# Mutating a minibinder against a YdhG-like protein

The target is a YdhG-like domain-containing protein from Lactobacillaceae.

Target sequence: MAKFETLAAFLDSIPGPTNRQKLTDLIAWIPTQFPQLELRIAWNQPMFTDHGTFIIGFSAAKNHIAVAVEDFTLEHFRETISAAGYASTKRLFQMRWDQEWSQSLLKQLIAFNITDKQGVDAFWRKA

Starting minibinder: MDEKKINEGADFFKANGYENMDVILLAPAVGDKLKEKGVDKETTKYITDFLLATADRMKEREQ

A model of the two together, with the target as the first chain:
Amino acid sequence: MAKFETLAAFLDSIPGPTNRQKLTDLIAWIPTQFPQLELRIAWNQPMFTDHGTFIIGFSAAKNHIAVAVEDFTLEHFRETISAAGYASTKRLFQMRWDQEWSQSLLKQLIAFNITDKQGVDAFWRKA
Amino acid sequence: MDEKKINEGADFFKANGYENMDVILLAPAVGDKLKEKGVDKETTKYITDFLLATADRMKEREQ
Repeated sequence: MAKFETLAAFLDSIPGPTNRQKLTDLIAWIPTQFPQLELRIAWNQPMFTDHGTFIIGFSAAKNHIAVAVEDFTLEHFRETISAAGYASTKRLFQMRWDQEWSQSLLKQLIAFNITDKQGVDAFWRKA
Repeated sequence: MDEKKINEGADFFKANGYENMDVILLAPAVGDKLKEKGVDKETTKYITDFLLATADRMKEREQ
């Protein structure tokens, strides 16, 4: 299996230049809004952290961008996510490649996690 | 890590509506639960590593 050690390697793995550009633009946009976030590749997926704790992560599936914000935040915003037009799995929501990604929704999710996880030292929330 | 069991796990998760990122997120949740139940660190790491290997296999198969 290909291992992606850099963001560029991850993005190059996305088939289709339009889809690749869409996720490239999204990932580039996040630091313009939240410059304190640090990007890393974890489990072959781009993930943004704040002081070492997970804030938001992405994967590229055939038909959609999968977005992870942890179960707590996903449940808290479930109706807002649905109203924005995005389907959800148990632990993710999905932005199809043919949908526009919502800046307003992403800002809300990221800001919520930054605030709620200020005291979290571990990468993931504890149960 | 046993390739046959990883393939079987990937089949199981796909059949139950999981995608690879779901399983990546599941791994730490399972790890926390195992620790709460008193499962030793080595066994906990083995199980969570197995889940992450399964997620990798699911991603490979999307190609």

All structures and changes in binding described here come from computer prediction, not from laboratory measurement.

Round 1. The first variant is I24F+E60D+E62P. In the starting design, our first template, binder I24 rests against target W43 and Q45, E60 touches target M1, and E62 only grazes the target. What these mutations are predicted to do to binding is weaken it greatly. No reliable complex emerges. A ring at 24 may be too bulky, and proline could disturb the end of the third helix, but neither is tested alone.

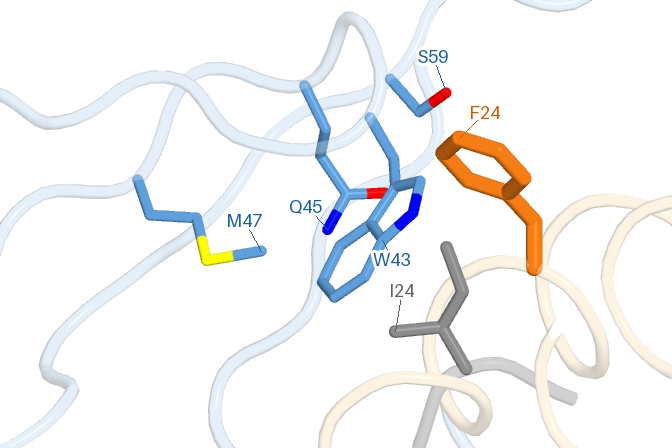
I24F near target W43, Q45 and M47, with the old side chain gray, the new one orange and target residues blue. Each close-up shows one of several predicted models, with close polar atoms joined by dashes; the description keeps to bonds found in a majority of the models.

Round 2. Next is D22R+I24V+L25F, all in the second helix. Binder D22 hydrogen-bonds to target T89 and the R91 backbone, I24 meets W43 and Q45, and L25 nestles among target A68, R91, L92 and W124. With these applied, predicted binding is sharply reduced, and the binder's placement becomes uncertain. Arginine would bring positive charge toward target K90 and R91, a plausible liability, though either change in hydrophobic shape could also matter.

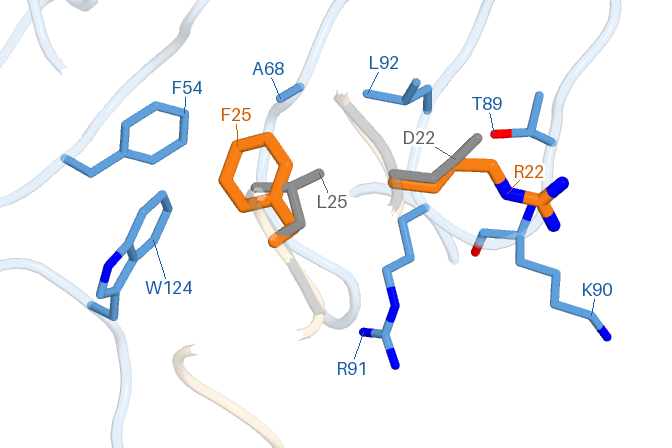
L25F and D22R, superposed on the template, near target T89, R91, L92 and W124.

Round 3. L52I alters a third-helix leucine that lies against target W43. With L52I, the binder's computed affinity falls steeply. There is no trustworthy pose to inspect. The two side chains are isomers, so I suspect shape: isoleucine branches close to the backbone, which may suit the helix or the tryptophan less well.

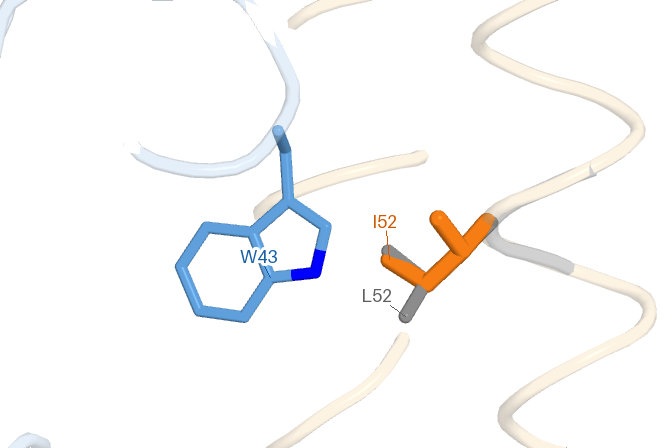
L52I, superposed on the template, beside target W43.

Round 4. In D22E+D32S+K59F, binder D22 is the partner of target T89 and R91, D32 brushes the target's C-terminus, and K59 hydrogen-bonds to the target A60 backbone. What the combination does to modelled binding is strengthen it greatly, and it becomes the template. E22 keeps the bond to T89, though not to R91, and packs against T89 and L92. S32 touches target A127, while F59 settles against target F4, N44 and Q45. Elsewhere, binder M21 gains target M47, and D56 trades its M1 contact for a hydrogen bond to N44. Burying a ring beside F4 is an attractive explanation, but the mutations share the credit here.

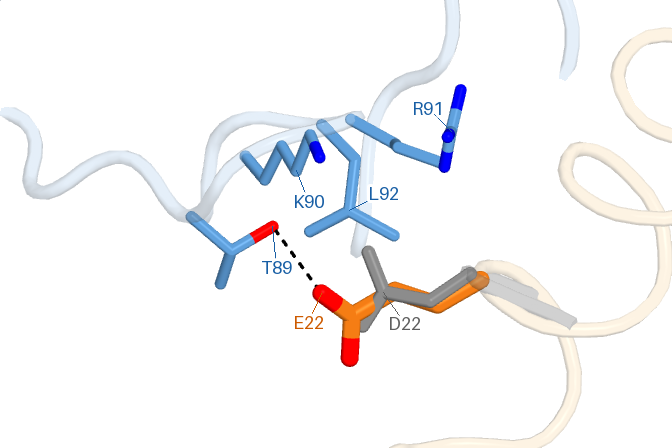
D22E with target T89, K90, R91 and L92.

Round 5. Now comes M21H+A29W+Q63T. Binder M21 sits centrally, among target Q45, M47, F58, S59, A68 and L92, whereas A29 and Q63 hardly reach the target. With these applied, binding is expected to be much reduced, and no convincing arrangement is found. A rigid, polar histidine probably fills this largely hydrophobic hollow less well than flexible methionine, although the large tryptophan at 29 could also interfere.

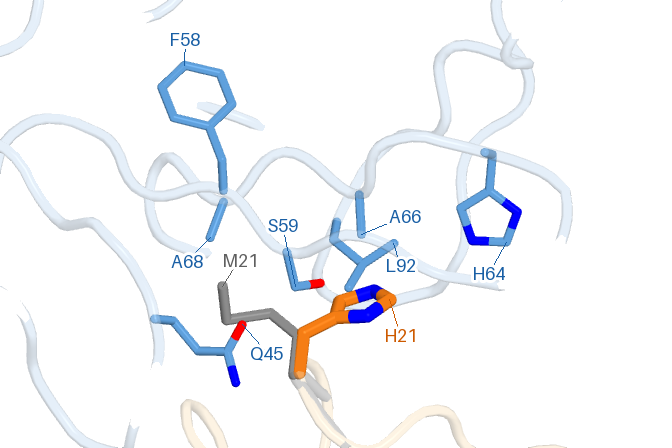
M21H, superposed on the template, among target Q45, F58, S59, A68 and L92.

Round 6. L25E+S32I replaces the leucine contacting target A68, R91 and W124, and the serine touching A127. With this pair, predicted affinity falls. E25 still reaches A68 and R91 and hydrogen-bonds to the target E70 backbone, but it loses W124 and lies near the like charge of target D71. I32 shifts to target K126. The new bond probably cannot pay for the repulsion and lost hydrophobic contact, though I32 may contribute.

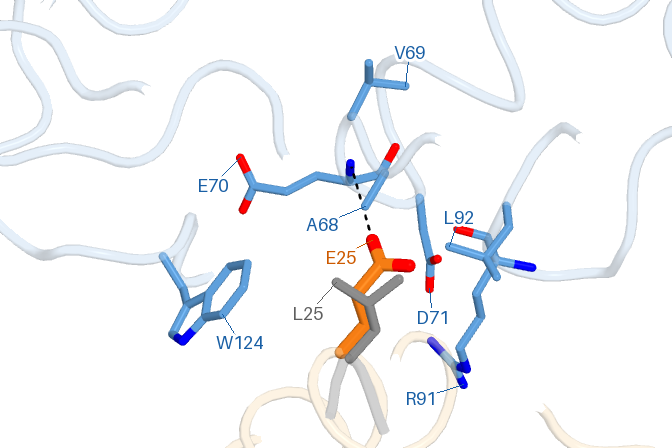
L25E near target A68, E70, D71, R91 and W124.

Round 7. E22K+L25E changes the glutamate bonded to target T89, along with that same leucine beside W124. What this does to computed binding is weaken it severely. The binder no longer has a well-defined position. Since E25 still allowed a pose in round 6, I suspect the charge reversal near target K90 and R91 adds to the damage.

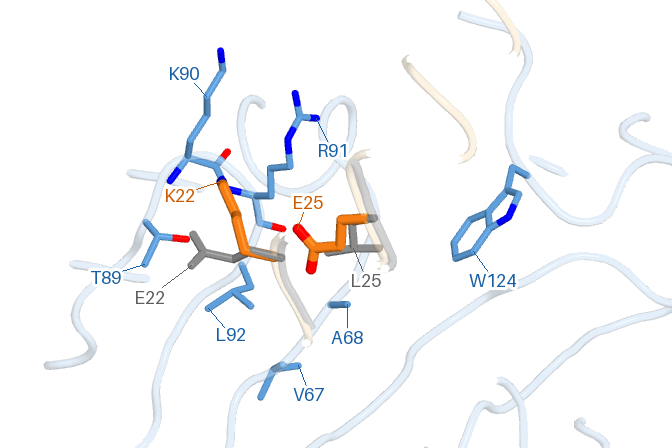
L25E and E22K, superposed on the template, near target T89, K90, R91 and W124.

Round 8. L52H returns to the leucine on target W43. With L52H applied, predicted binding is enhanced, and this variant is the new template. Histidine keeps the W43 contact, and binder I24 now also reaches target W124. A flat imidazole may lie against the indole better than leucine or isoleucine does, though the contacts alone do not establish that.

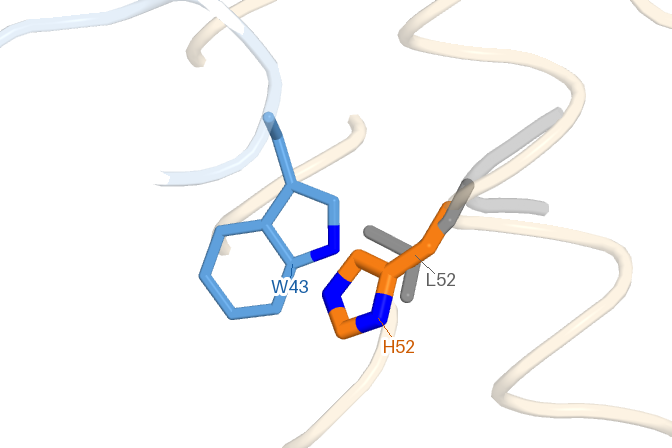
L52H beside target W43.

Round 9. The variant is E19L+E22D+H52I. Binder E19, in the loop before the second helix, hydrogen-bonds to target H64 and Q94; E22 bonds to T89, and H52 leans on W43. With these mutations, modelled affinity falls a long way, leaving no dependable complex. Leucine cannot make the bonds of E19, and isoleucine at 52 was already costly in round 3, so there is more than one likely cause.

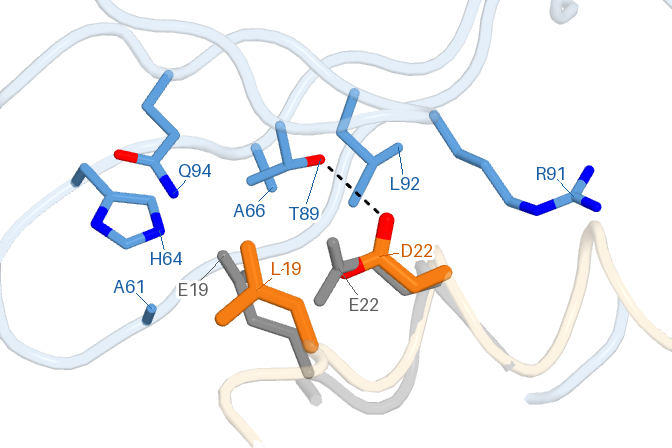
E19L and E22D near target H64, T89, L92 and Q94.

Round 10. E19D+L25A shortens both the partner of target H64 and Q94 and the leucine against A68, R91 and W124. What the pair is expected to do to binding is weaken it drastically. The docking is too uncertain to interpret. Aspartate may fall short of its partners despite keeping the charge, and alanine would leave a hydrophobic gap.

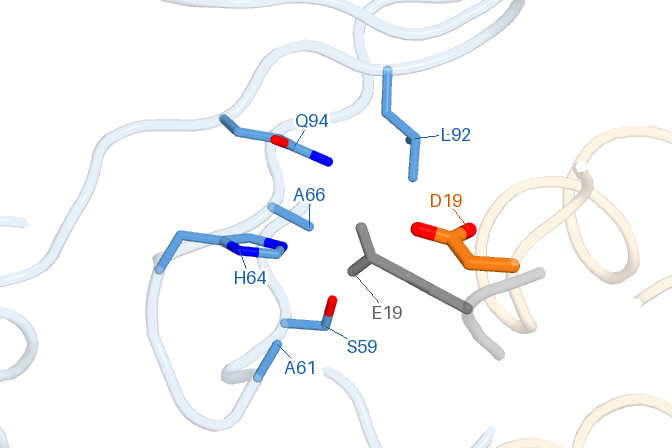
E19D near target H64, L92 and Q94.

Round 11. D56E+Q63F acts on the binder's C-terminal end. D56 touches target W43 and hydrogen-bonds to N44, and the terminal Q63 lies against target A2 and F4. With both applied, computed binding is enhanced, and the template takes them on. E56 packs on A2, W43 and N44, with a backbone hydrogen bond to N44, while F63 covers target P15, A60 and A61. Binder N20 also gains a bond to target S59, I24 reaches M47, and F59 exchanges N44 for F10. More nonpolar surface seems to be buried, but I cannot divide the gain between the two mutations.

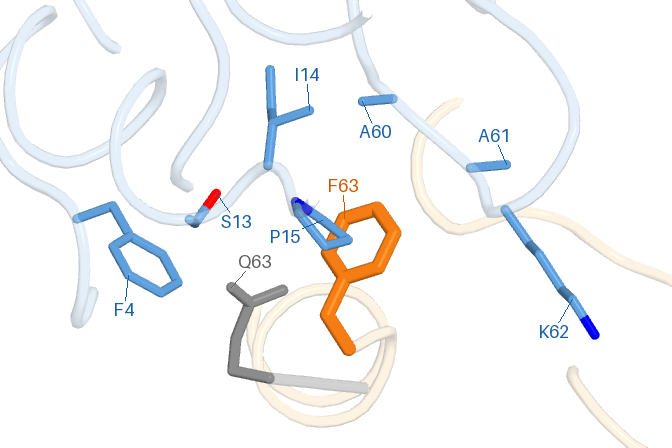
Q63F near target F4, P15, A60 and A61.

Round 12. E19R changes only the glutamate that bonds to target H64 and Q94 and packs on L92. With E19R, predicted affinity plunges, and no credible pose remains. Arginine is longer, positive and a hydrogen-bond donor, so it probably cannot stand in where a side-chain oxygen accepts bonds.

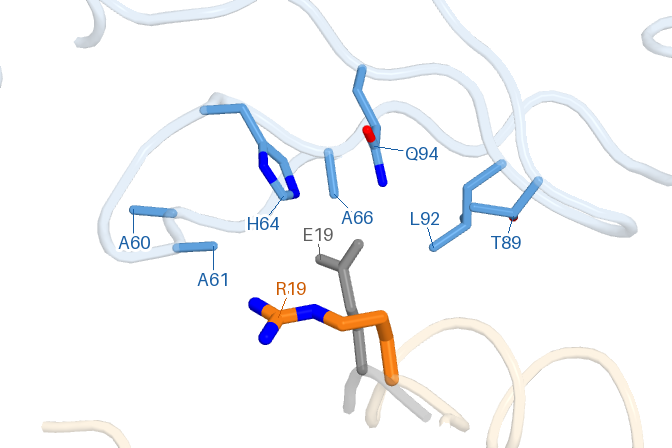
E19R near target H64, L92 and Q94.

Round 13. E19Q puts an amide on that same partner of target H64 and Q94. What it does to modelled binding is leave it about as it is, so the template keeps E19. Glutamine preserves both hydrogen bonds and the L92 contact. Reach and hydrogen bonding therefore appear to matter more here than negative charge.

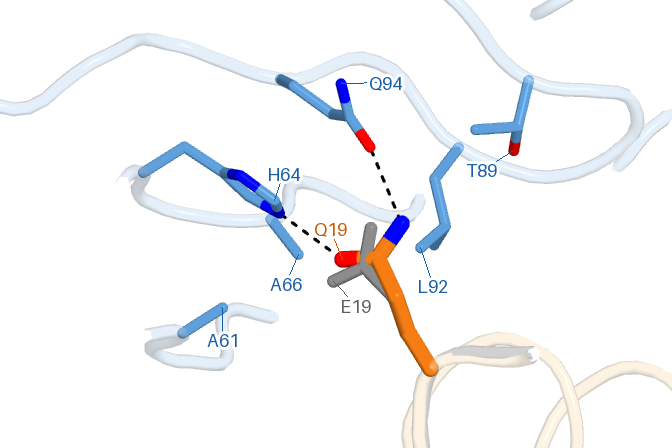
E19Q with target H64, L92 and Q94.

Round 14. E19L, this time alone, again replaces the glutamate bonded to target H64 and Q94. With it applied, predicted binding is greatly reduced. Leucine still packs on H64 and L92, but the hydrogen bonds are gone, as is the backbone bond between binder E56 and target N44. Set beside glutamine, this argues that the polar tip is what counts.

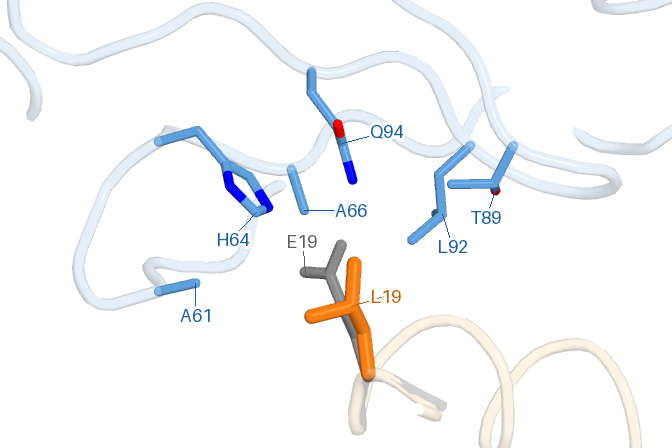
E19L with target H64, L92 and Q94.

Round 15. In I24F+E56L, binder I24 contacts target W43, M47 and W124, and E56 contacts A2, W43 and N44. With these mutations, expected affinity falls sharply. F24 lies against target N44 and Q45 instead, and L56 touches only K3. Some new contacts form, but binder N20 loses its bond to target S59 and M21 loses M47. The interface seems to shift, perhaps to accommodate the ring, though I24F is again not isolated.

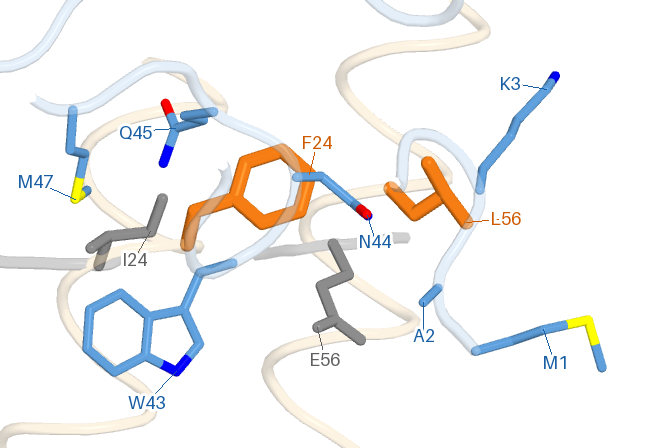
E56L and I24F near target K3, W43, N44, Q45 and M47.

Round 16. Next is L26A+E60T+F63R. Binder L26 barely reaches target R91, E60 hydrogen-bonds to N44 and the K3 backbone, and F63 covers P15, A60 and A61. What these do to predicted binding is weaken it. A26 touches R91, T60 packs on target A2 and F4 without the glutamate's bonds, and R63 finds no lasting partner. Binder E62 also lets go of target A61 and K62. The binder's end appears to loosen, probably through the changes at 60 and 63.

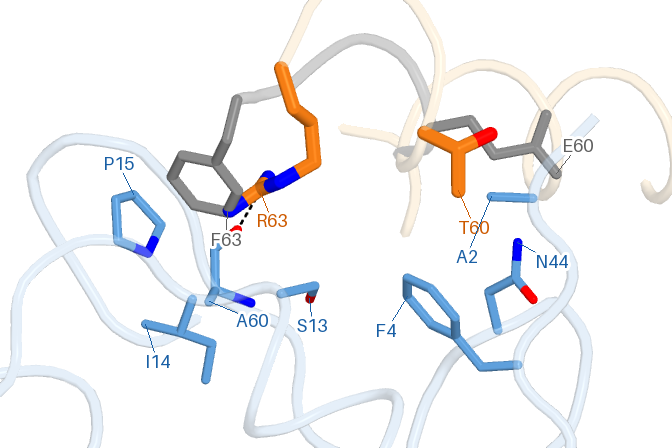
E60T and F63R near target A2, F4, P15, N44 and A60.

Round 17. N20Q lengthens the asparagine that hydrogen-bonds to target S59. With N20Q applied, computed binding is much reduced. The amide now bonds to target Q45, while binder E22, E56 and F59 lose packing on target T89, N44 and Q45, respectively. The extra methylene apparently redirects the side chain and unsettles contacts across the interface.

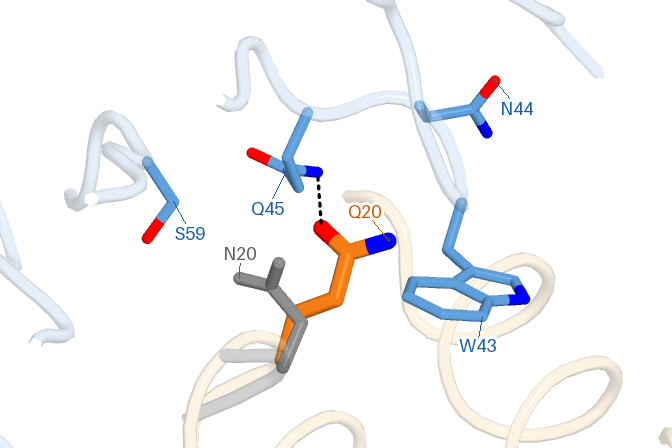
N20Q near target Q45 and S59.

Round 18. E22L+F59V replaces the glutamate bonded to target T89 and the ring against target F4, F10 and Q45. With this pair, modelled affinity falls heavily. L22 touches R91 and has no bond to T89, V59 contacts F4 and N44 but misses F10, and binder N20 loses target S59. Either the lost polar anchor or the smaller side chain could be responsible.

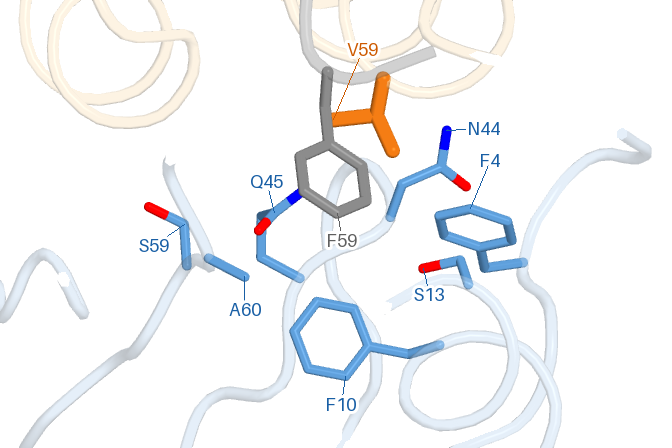
F59V near target F4, F10, N44 and Q45.

Round 19. F59V alone replaces the ring on target F4, F10 and Q45. What it is predicted to do to binding is weaken it. Valine retains only F4, and the bond from binder N20 to target S59 again disappears. Valine seems too small to fill the site, and the larger loss in round 18 suggests that E22L carried its own cost.

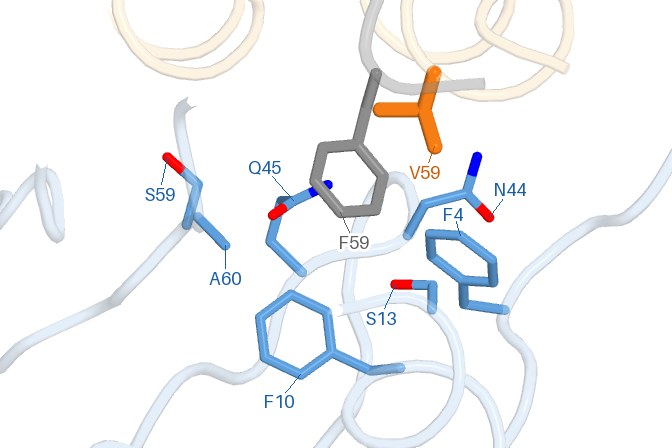
F59V with target F4, F10, Q45 and S59.

The best design is the template from round 11, carrying D22E+D32S+L52H+D56E+K59F+Q63F. Its interface is modelled with confidence, and its predicted binding is far stronger than that of the starting design.

Final sequence: MDEKKINEGADFFKANGYENMEVILLAPAVGSKLKEKGVDKETTKYITDFLHATAERMFEREF

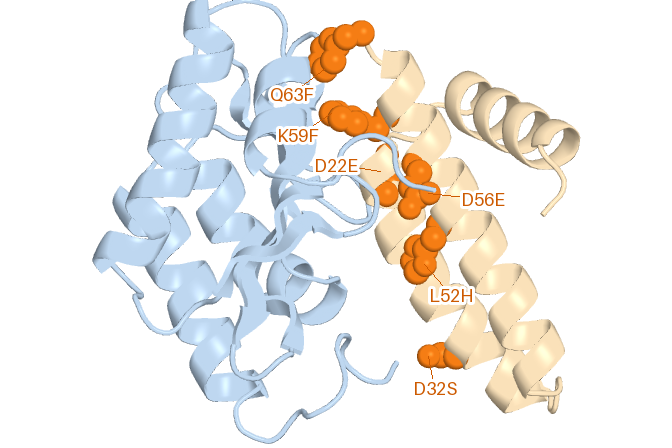
The final complex, with the target pale blue, the binder pale orange and the side chains that differ from the start as orange spheres.

For this target, the predictions favor a hydrophobic center edged with polar side chains of the right length. Binder M21, I24 and L25 form that center, covering target M47, A68, L92, W43 and W124. Aliphatic side chains seem to suit it, although these positions were only changed in combinations. At the edge, position 19 wants glutamate or glutamine for target H64 and Q94, position 20 asparagine for S59, and position 22 probably glutamate for T89.

Along the third helix and tail, the models prefer histidine at 52 on target W43 and phenylalanine at 59 against F4 and F10. With less direct evidence, they also favor glutamates at 56 and 60 near N44, and phenylalanine at 63 over P15, A60 and A61.

The clearest things to avoid are arginine or leucine at 19, glutamine at 20, isoleucine at 52 and valine at 59. The combined variants also caution against positive charge at 22, a ring at 24, and an acid at 25 beside target D71.